# Editing a minibinder against a BCCIP homolog

The target is the Protein BCCIP homolog from Thoracicalcarea.

Target sequence: MSNPHQTIMAFGQLLLPLLPRAHVNWGQLADIIIAQNQVGSVLKQCDPEGPDADDDDDDAMDADSDKEVYGVTTVINLTERRETDAVKELKQTLLSRCKSAGAARDVQLKLDAALSSTTEHTALLLNERFVNIPLQICVPLLTSLRDEIEEAAKKSMPFKFSHFVLISKLHRPKGKGKKKDRTQAEPVWVNGEDEIFDKAAEASFEFSVAEETDTAVDGRWTDRDTLMTPYRRVLLLPAAALPPAIDEITRAVQKLPQLG

Starting minibinder: MFVFRKNGIELRLSDEGPTITPEEGVDPRDFLDFVDEVQEMIRRGEDEDLIRWVSRPGNLARLLDLFVDVLEEVFGLRILPI

The two are predicted to dock like this:
Amino acid sequence: MSNPHQTIMAFGQLLLPLLPRAHVNWGQLADIIIAQNQVGSVLKQCDPEGPDADDDDDDAMDADSDKEVYGVTTVINLTERRETDAVKELKQTLLSRCKSAGAARDVQLKLDAALSSTTEHTALLLNERFVNIPLQICVPLLTSLRDEIEEAAKKSMPFKFSHFVLISKLHRPKGKGKKKDRTQAEPVWVNGEDEIFDKAAEASFEFSVAEETDTAVDGRWTDRDTLMTPYRRVLLLPAAALPPAIDEITRAVQKLPQLG
Amino acid sequence: MFVFRKNGIELRLSDEGPTITPEEGVDPRDFLDFVDEVQEMIRRGEDEDLIRWVSRPGNLARLLDLFVDVLEEVFGLRILPI
């Protein structure tokens, strides 16, 4: 178990960009993630030569084996945790953004129902990694998560969900003309598997975060990408859609990762 | 045959398969930047030899698996329970 302060900082780099400048206590959400021993995996660098026992394994200078977390794939039960301040903040942010984005009425109603129910549980699906991590790593991460959710539910833990909510990151080209050529309207997904989750969603909406992102931080999108606008797309997935979506992602990764 | 070098790392794609050879002292961030550049070249379609090689059945999957294998075996990147 890593030092809580260091762990919160590591997850901050992965989670804060989901809703830049939103008033959501991601540190509290990270604490929930760390406390869950039933589900969730991290992508972490471990020193393979781990200085060890032989010399007392402790090579003091680099003893902190948990300092580099490159990705996280897990869930938070938003319904079970509904009295948590961070969860209240997240729900309010998602509902407010859904309305201000002008989402269709049925999308707003579906999201509100999923987030407000006390009997039908909705999970936040967190599936984030540093941008340059190869896409195919998502397959074992998601497969493990699916299996862990199923096992926890069999043990009567609060992991039986009706829906997942996913906040996905993508970039869209700016239109040169109105209703521009649809071939130029295709988005670039930060996590390519999210395109498959989007097809499986029963409701979705998106909003620009262009005014909330620092272009120097987003450097790979700024030079030639002054024509690219960063968005967040919120997906509401029926829980039954998750396993077949993971199967489709698995097949896509094995053939053509550009499909993402 | 395609050969690409960046950040002290060499990628070689041949009929015998893909190989990646990192120099001593390369860190994971340098390797991730290398992977990103290769993936961008594939997305842009900008090197004919690269595109021809990855278009052959199974080759793209072999390359992507190799990226993961190197992250695991050379750089110690592991999937662990939280």

Every structure and every effect on binding described here is predicted by computer rather than measured.

## The binder's first helix and fourth strand

The first mutant changes L to V at position 32, in the binder's first helix, and L to S at position 77, in its fourth strand. It severely underperforms in silico, so the starting design remains the incumbent, the best design so far. In that design, L32 rests against the target's Y70, N132 and I133, while L77 lies against the target's L43, K44 and Y70. Shortening both leucines plausibly strips away hydrophobic cover around Y70, but the mutant cannot be placed reliably on the target, so its contacts are unknown.

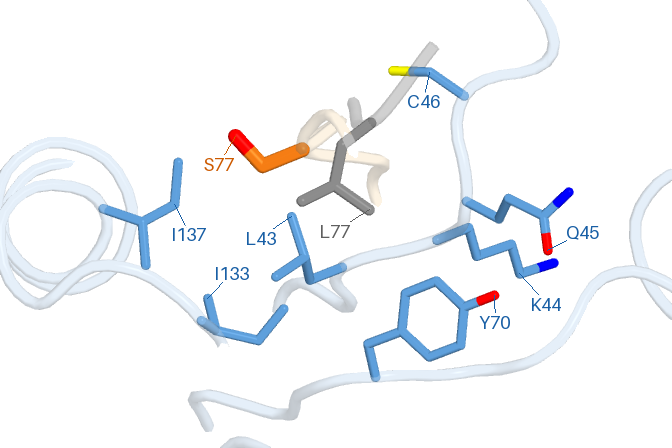
L to S at position 77, with the old side chain in gray, the new one in orange and target residues including L43, K44 and Y70 in blue. In every panel, a dashed line is a polar contact in that particular model; only those that persist from model to model count as bonds in the text.

The next mutant has two edits in the first helix, L to P at position 32 and E to N at position 40. The pair is predicted to be deleterious and is dropped. It removes the leucine beside the target's Y70, along with a glutamate that grazes the target's R220, and again no trustworthy bound structure emerges. Proline tends to disrupt helices, which makes it a reasonable suspect, though the edits are not tested apart.

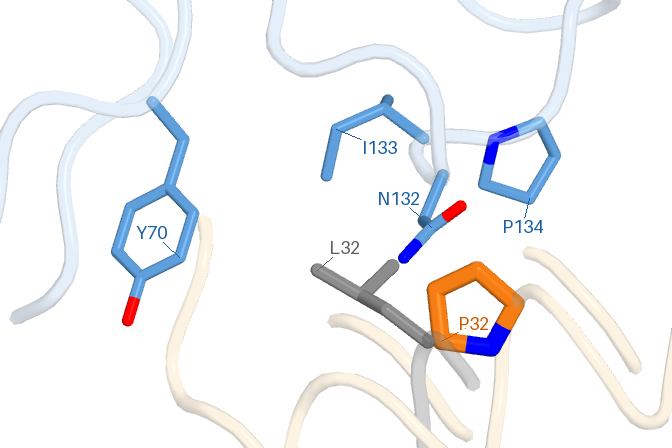
L to P at position 32, shown with the target's Y70, N132, I133 and P134.

## The third helix, the loops and the paired strands

Changing V to I at position 26 and E to M at position 72 gives a mutant that outperforms the incumbent in silico. Both edits are carried forward. Position 26 sits in a binder loop and makes no lasting contact with either side chain. In the third helix, E72 has no regular partner on the target, whereas M72 just reaches the target's I137. Meanwhile, the binder's P28 loosens its contact with the target's Q45. A nonpolar methionine probably suits a neighboring isoleucine better than a charged glutamate does, but I26 could also be helping within the binder's fold.

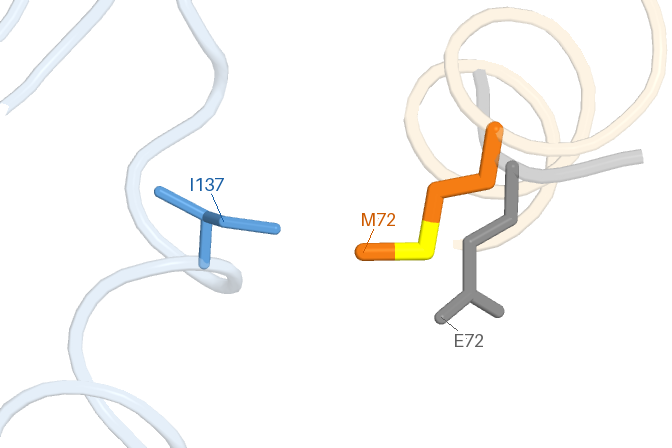
E to M at position 72, shown with the target's I137.

Next come P to E at position 57, in a loop, and L to R at position 80, in the fourth strand. Together they are predicted to be neutral, and the incumbent stays. Position 57 does not engage the target before or after. At position 80, the side chain trades contact with the target's K44 for contact with C46, while the backbone keeps its hydrogen bond to the backbone of the target's V42.

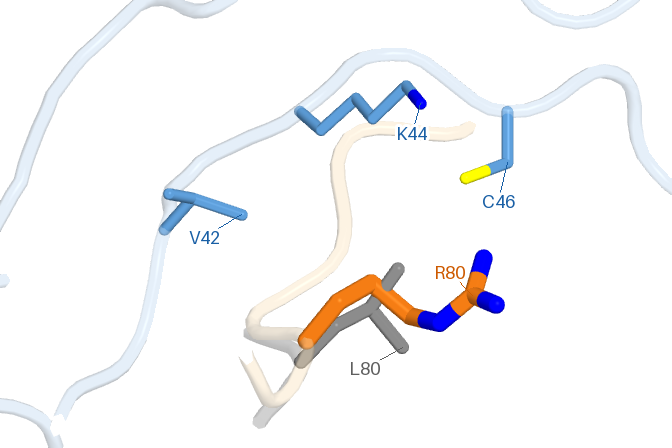
L to R at position 80, beside the target's V42, K44 and C46.

A single edit, L to V at position 80, makes little difference in silico and is not kept. Valine preserves both the contact with the target's K44 and the hydrogen bond to its V42. Since leucine, arginine and valine all appear acceptable, this position probably contributes mainly through its backbone, as residues in paired strands often do.

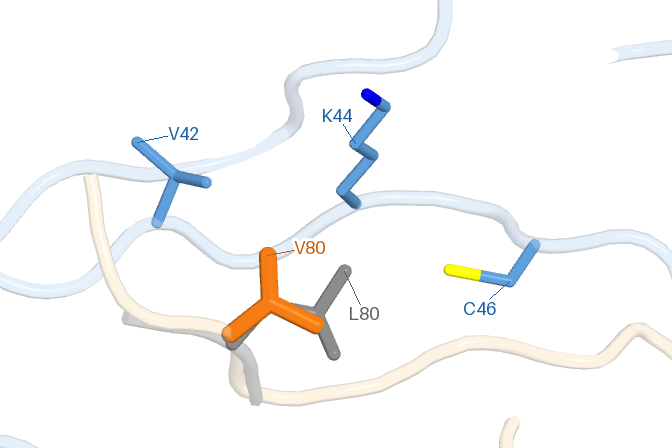
L to V at position 80, beside the target's V42, K44 and C46.

Another mutant combines R to T at position 56, in a loop, with L to F at position 60, in the third helix. Its predicted effect is neutral, so neither edit is adopted. Position 56 stays out of the interface. L60 only brushes the target's P257, while the larger F60 settles against both L256 and P257. Elsewhere, the binder's I82 loses contact with the target's I34. More contact at one spot need not improve the whole design.

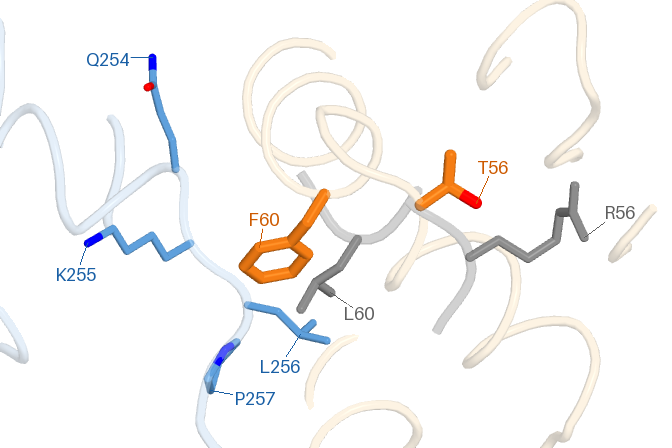
L to F at position 60 and R to T at position 56, with the target's Q254, K255, L256 and P257.

Pairing P to E at position 57 with F to M at position 67 is predicted to be beneficial, and this mutant becomes the incumbent. E57 makes no sustained target contact, and M67, in the third helix, leans on the target's P134 as F67 does in the parent. The binder's D36 gains close contact with the target's R220, while its I82 slips away from the target's I34. These shifts do not clearly explain the gain. The earlier neutral mutant carrying E57 hints that methionine matters more, but neither edit is tested alone.

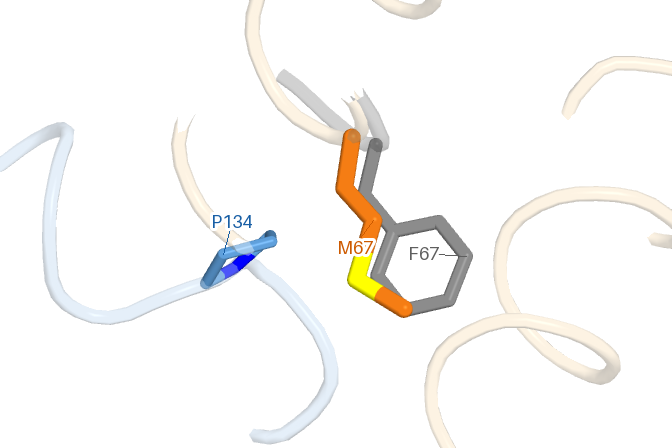
F to M at position 67, next to the target's P134.

## Around the target's Y70, N132 and P140

On its own, L to T at position 32 is predicted to be strongly deleterious, and it is discarded. The incumbent's L32 touches the target's Y70 and N132, and its backbone hydrogen-bonds to N132. Threonine still touches N132 but loses both Y70 and the hydrogen bond.

The disturbance also spreads. The binder's Q39 loses its hydrogen bond to the backbone of N132, and its D36 loosens against the target's R220. The binder's L71 replaces M67 against the target's P134. Threonine is short, polar and less comfortable in a helix, so leucine's reach and shape probably help seat this whole region.

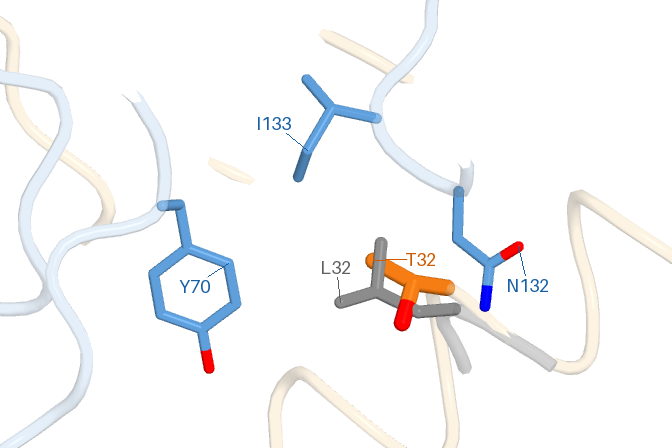
L to T at position 32, with the target's Y70, N132 and I133.

With D to Q at position 65 and I to W at position 79, the design underperforms in silico, and the incumbent stands. Position 65, in the third helix, skims the target's Q136 either way. In the fourth strand, I79 nestles among the target's L43, I137, P140 and L141, but W79 retains only P140 and L141. The binder's I82 regains the target's I34, while its D36 loosens against the target's R220. The likeliest reading is that tryptophan's broad ring fits this hydrophobic patch poorly, although Q65 may share the blame.

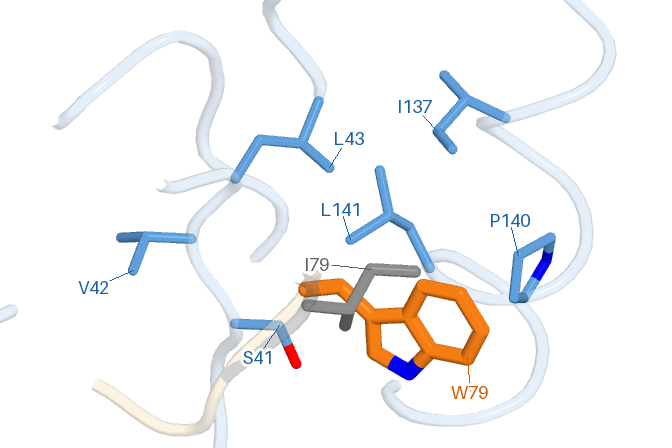
I to W at position 79, among target residues including L43, I137, P140 and L141.

The next mutant carries only P to I at position 28, in the first helix. It outperforms the incumbent in silico and takes its place. Where P28 makes glancing contact with the target's Q45 and Y70, I28 sits snugly against both. The credit here belongs to one edit, probably because the larger nonpolar side chain fills space beside the tyrosine ring that proline leaves open.

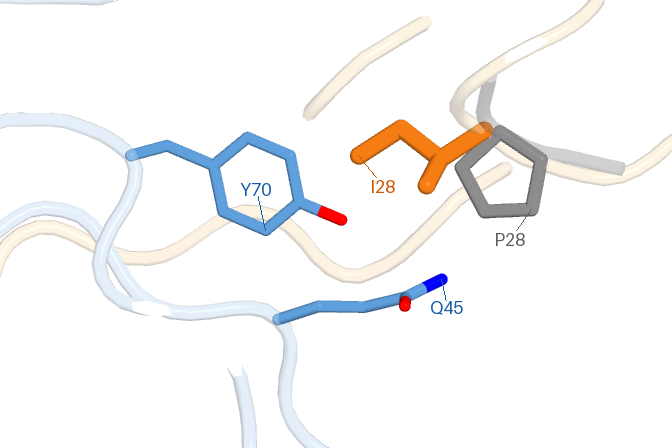
P to I at position 28, beside the target's Q45 and Y70.

Further along that helix, L to Y at position 32 is combined with D to V at position 33. This mutant underperforms by a wide margin in silico and is set aside. Y32 keeps the target's Y70 and N132 and reaches F130, but gives up I133 and the backbone hydrogen bond to N132. Position 33 stays at the fringe of N132, and the binder's D65 loses its hydrogen bond to the target's Q136. V33 may contribute, yet every mutant replacing L32 has fared worse, with smaller and larger residues alike, which suggests a site sensitive to shape.

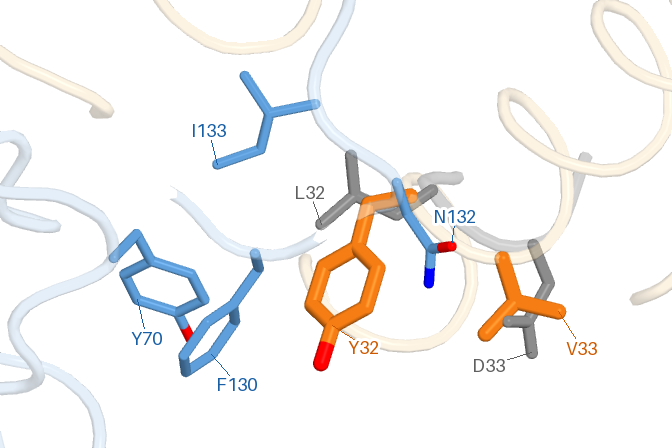
L to Y at position 32 and D to V at position 33, with the target's Y70, F130, N132 and I133.

## Polar contacts and the binder's C-terminal stretch

Changing D to T at position 65 is predicted to be neutral, so aspartate stays. The incumbent's D65 hydrogen-bonds to the target's Q136, whereas T65 merely grazes it. That bond seems to add little, perhaps because water can satisfy the same polar groups.

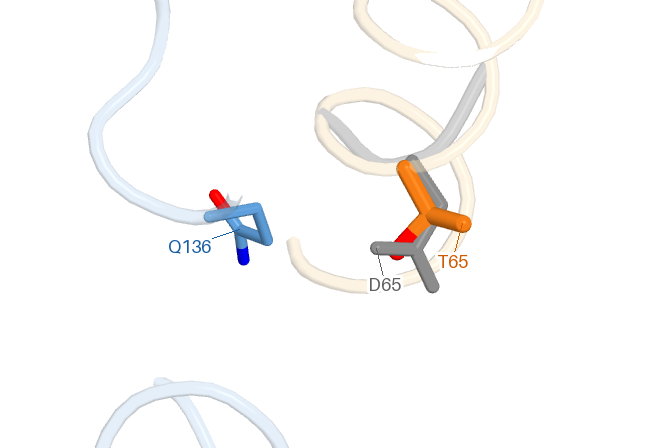
D to T at position 65, next to the target's Q136.

E to S at position 40 comes together with L to W at position 77. The combination is predicted to be highly deleterious and is not carried forward. In this incumbent, E40 lies against the target's R220 and forms a salt bridge with it, and serine loses both interactions. W77 keeps the target's L43 and Y70 but exchanges K44 for Q45 and I133. The lost charge pair, crowding by tryptophan, or both could be responsible.

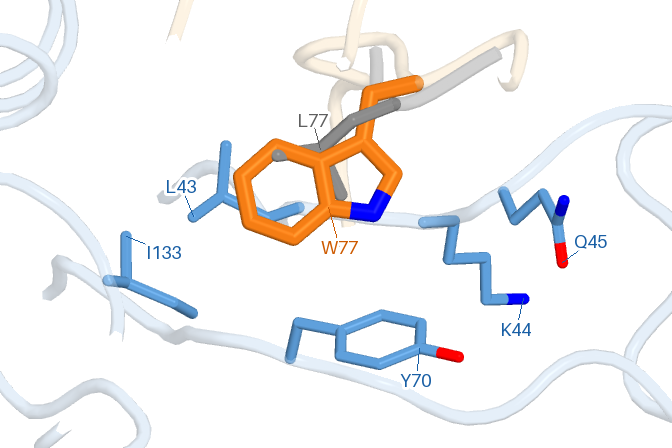
L to W at position 77, with the target's L43, K44, Q45, Y70 and I133.

A mutant with E to W at position 40 and I to Y at position 82 performs about level with the incumbent in silico and does not replace it. W40 gives up the salt bridge but lies against the target's R220, W221 and R224. The binder's E37 now pairs with R220, though its R44 brings a like charge close by, and its A61 gains contact with the target's Q254.

At the binder's tip, I82 touches the target's I33, I34, G40, S41, V42 and T74, with a backbone hydrogen bond to G40. Of these, Y82 keeps only I34 and V42, and it adds the target's F11. The gains and losses may simply cancel.

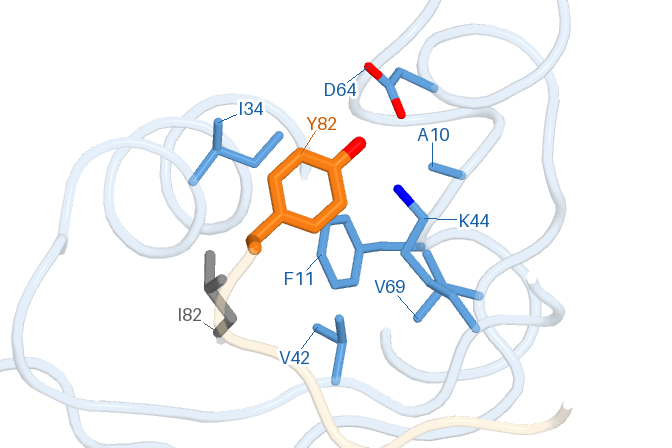
I to Y at position 82, with target residues including F11, I34 and V42.

## The whole interface

The best design overall is the incumbent established by P to I at position 28. It also carries V to I at position 26, P to E at position 57, F to M at position 67 and E to M at position 72, and it far outperforms the starting design in silico.

Final minibinder: MFVFRKNGIELRLSDEGPTITPEEGIDIRDFLDFVDEVQEMIRRGEDEDLIRWVSREGNLARLLDLMVDVLMEVFGLRILPI

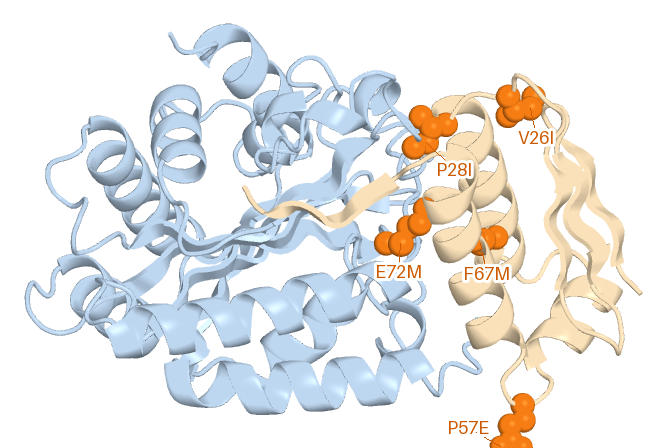
The final complex, with the target in pale blue, the binder in pale orange and the side chains that differ from the start as orange spheres.

The predictions favor aliphatic side chains around the target's Y70: isoleucine at binder position 28 and leucines at 32 and 77. Single edits support I28 and L32, while the case for L77 rests on paired edits. The favored third helix offers a nonpolar face, with M67 and V68 against the target's P134 and M72 against its I137.

The modelled interface also uses backbone hydrogen bonds from the binder's G76, R78, L80 and I82 to the target's C46, K44, V42 and G40, respectively. Along that stretch, position 80 tolerates varied side chains, while position 79 appears to prefer a compact hydrophobic one. The binder's acidic D36 and E40 complement the target's R220, although a design can do as well without E40, and the hydrogen bond from D65 looks dispensable.

The predictions argue against replacing L32 and, less directly, against serine or tryptophan at position 77 and tryptophan at position 79. At these sites, they favor a hydrophobic side chain that fits over one that is simply bigger.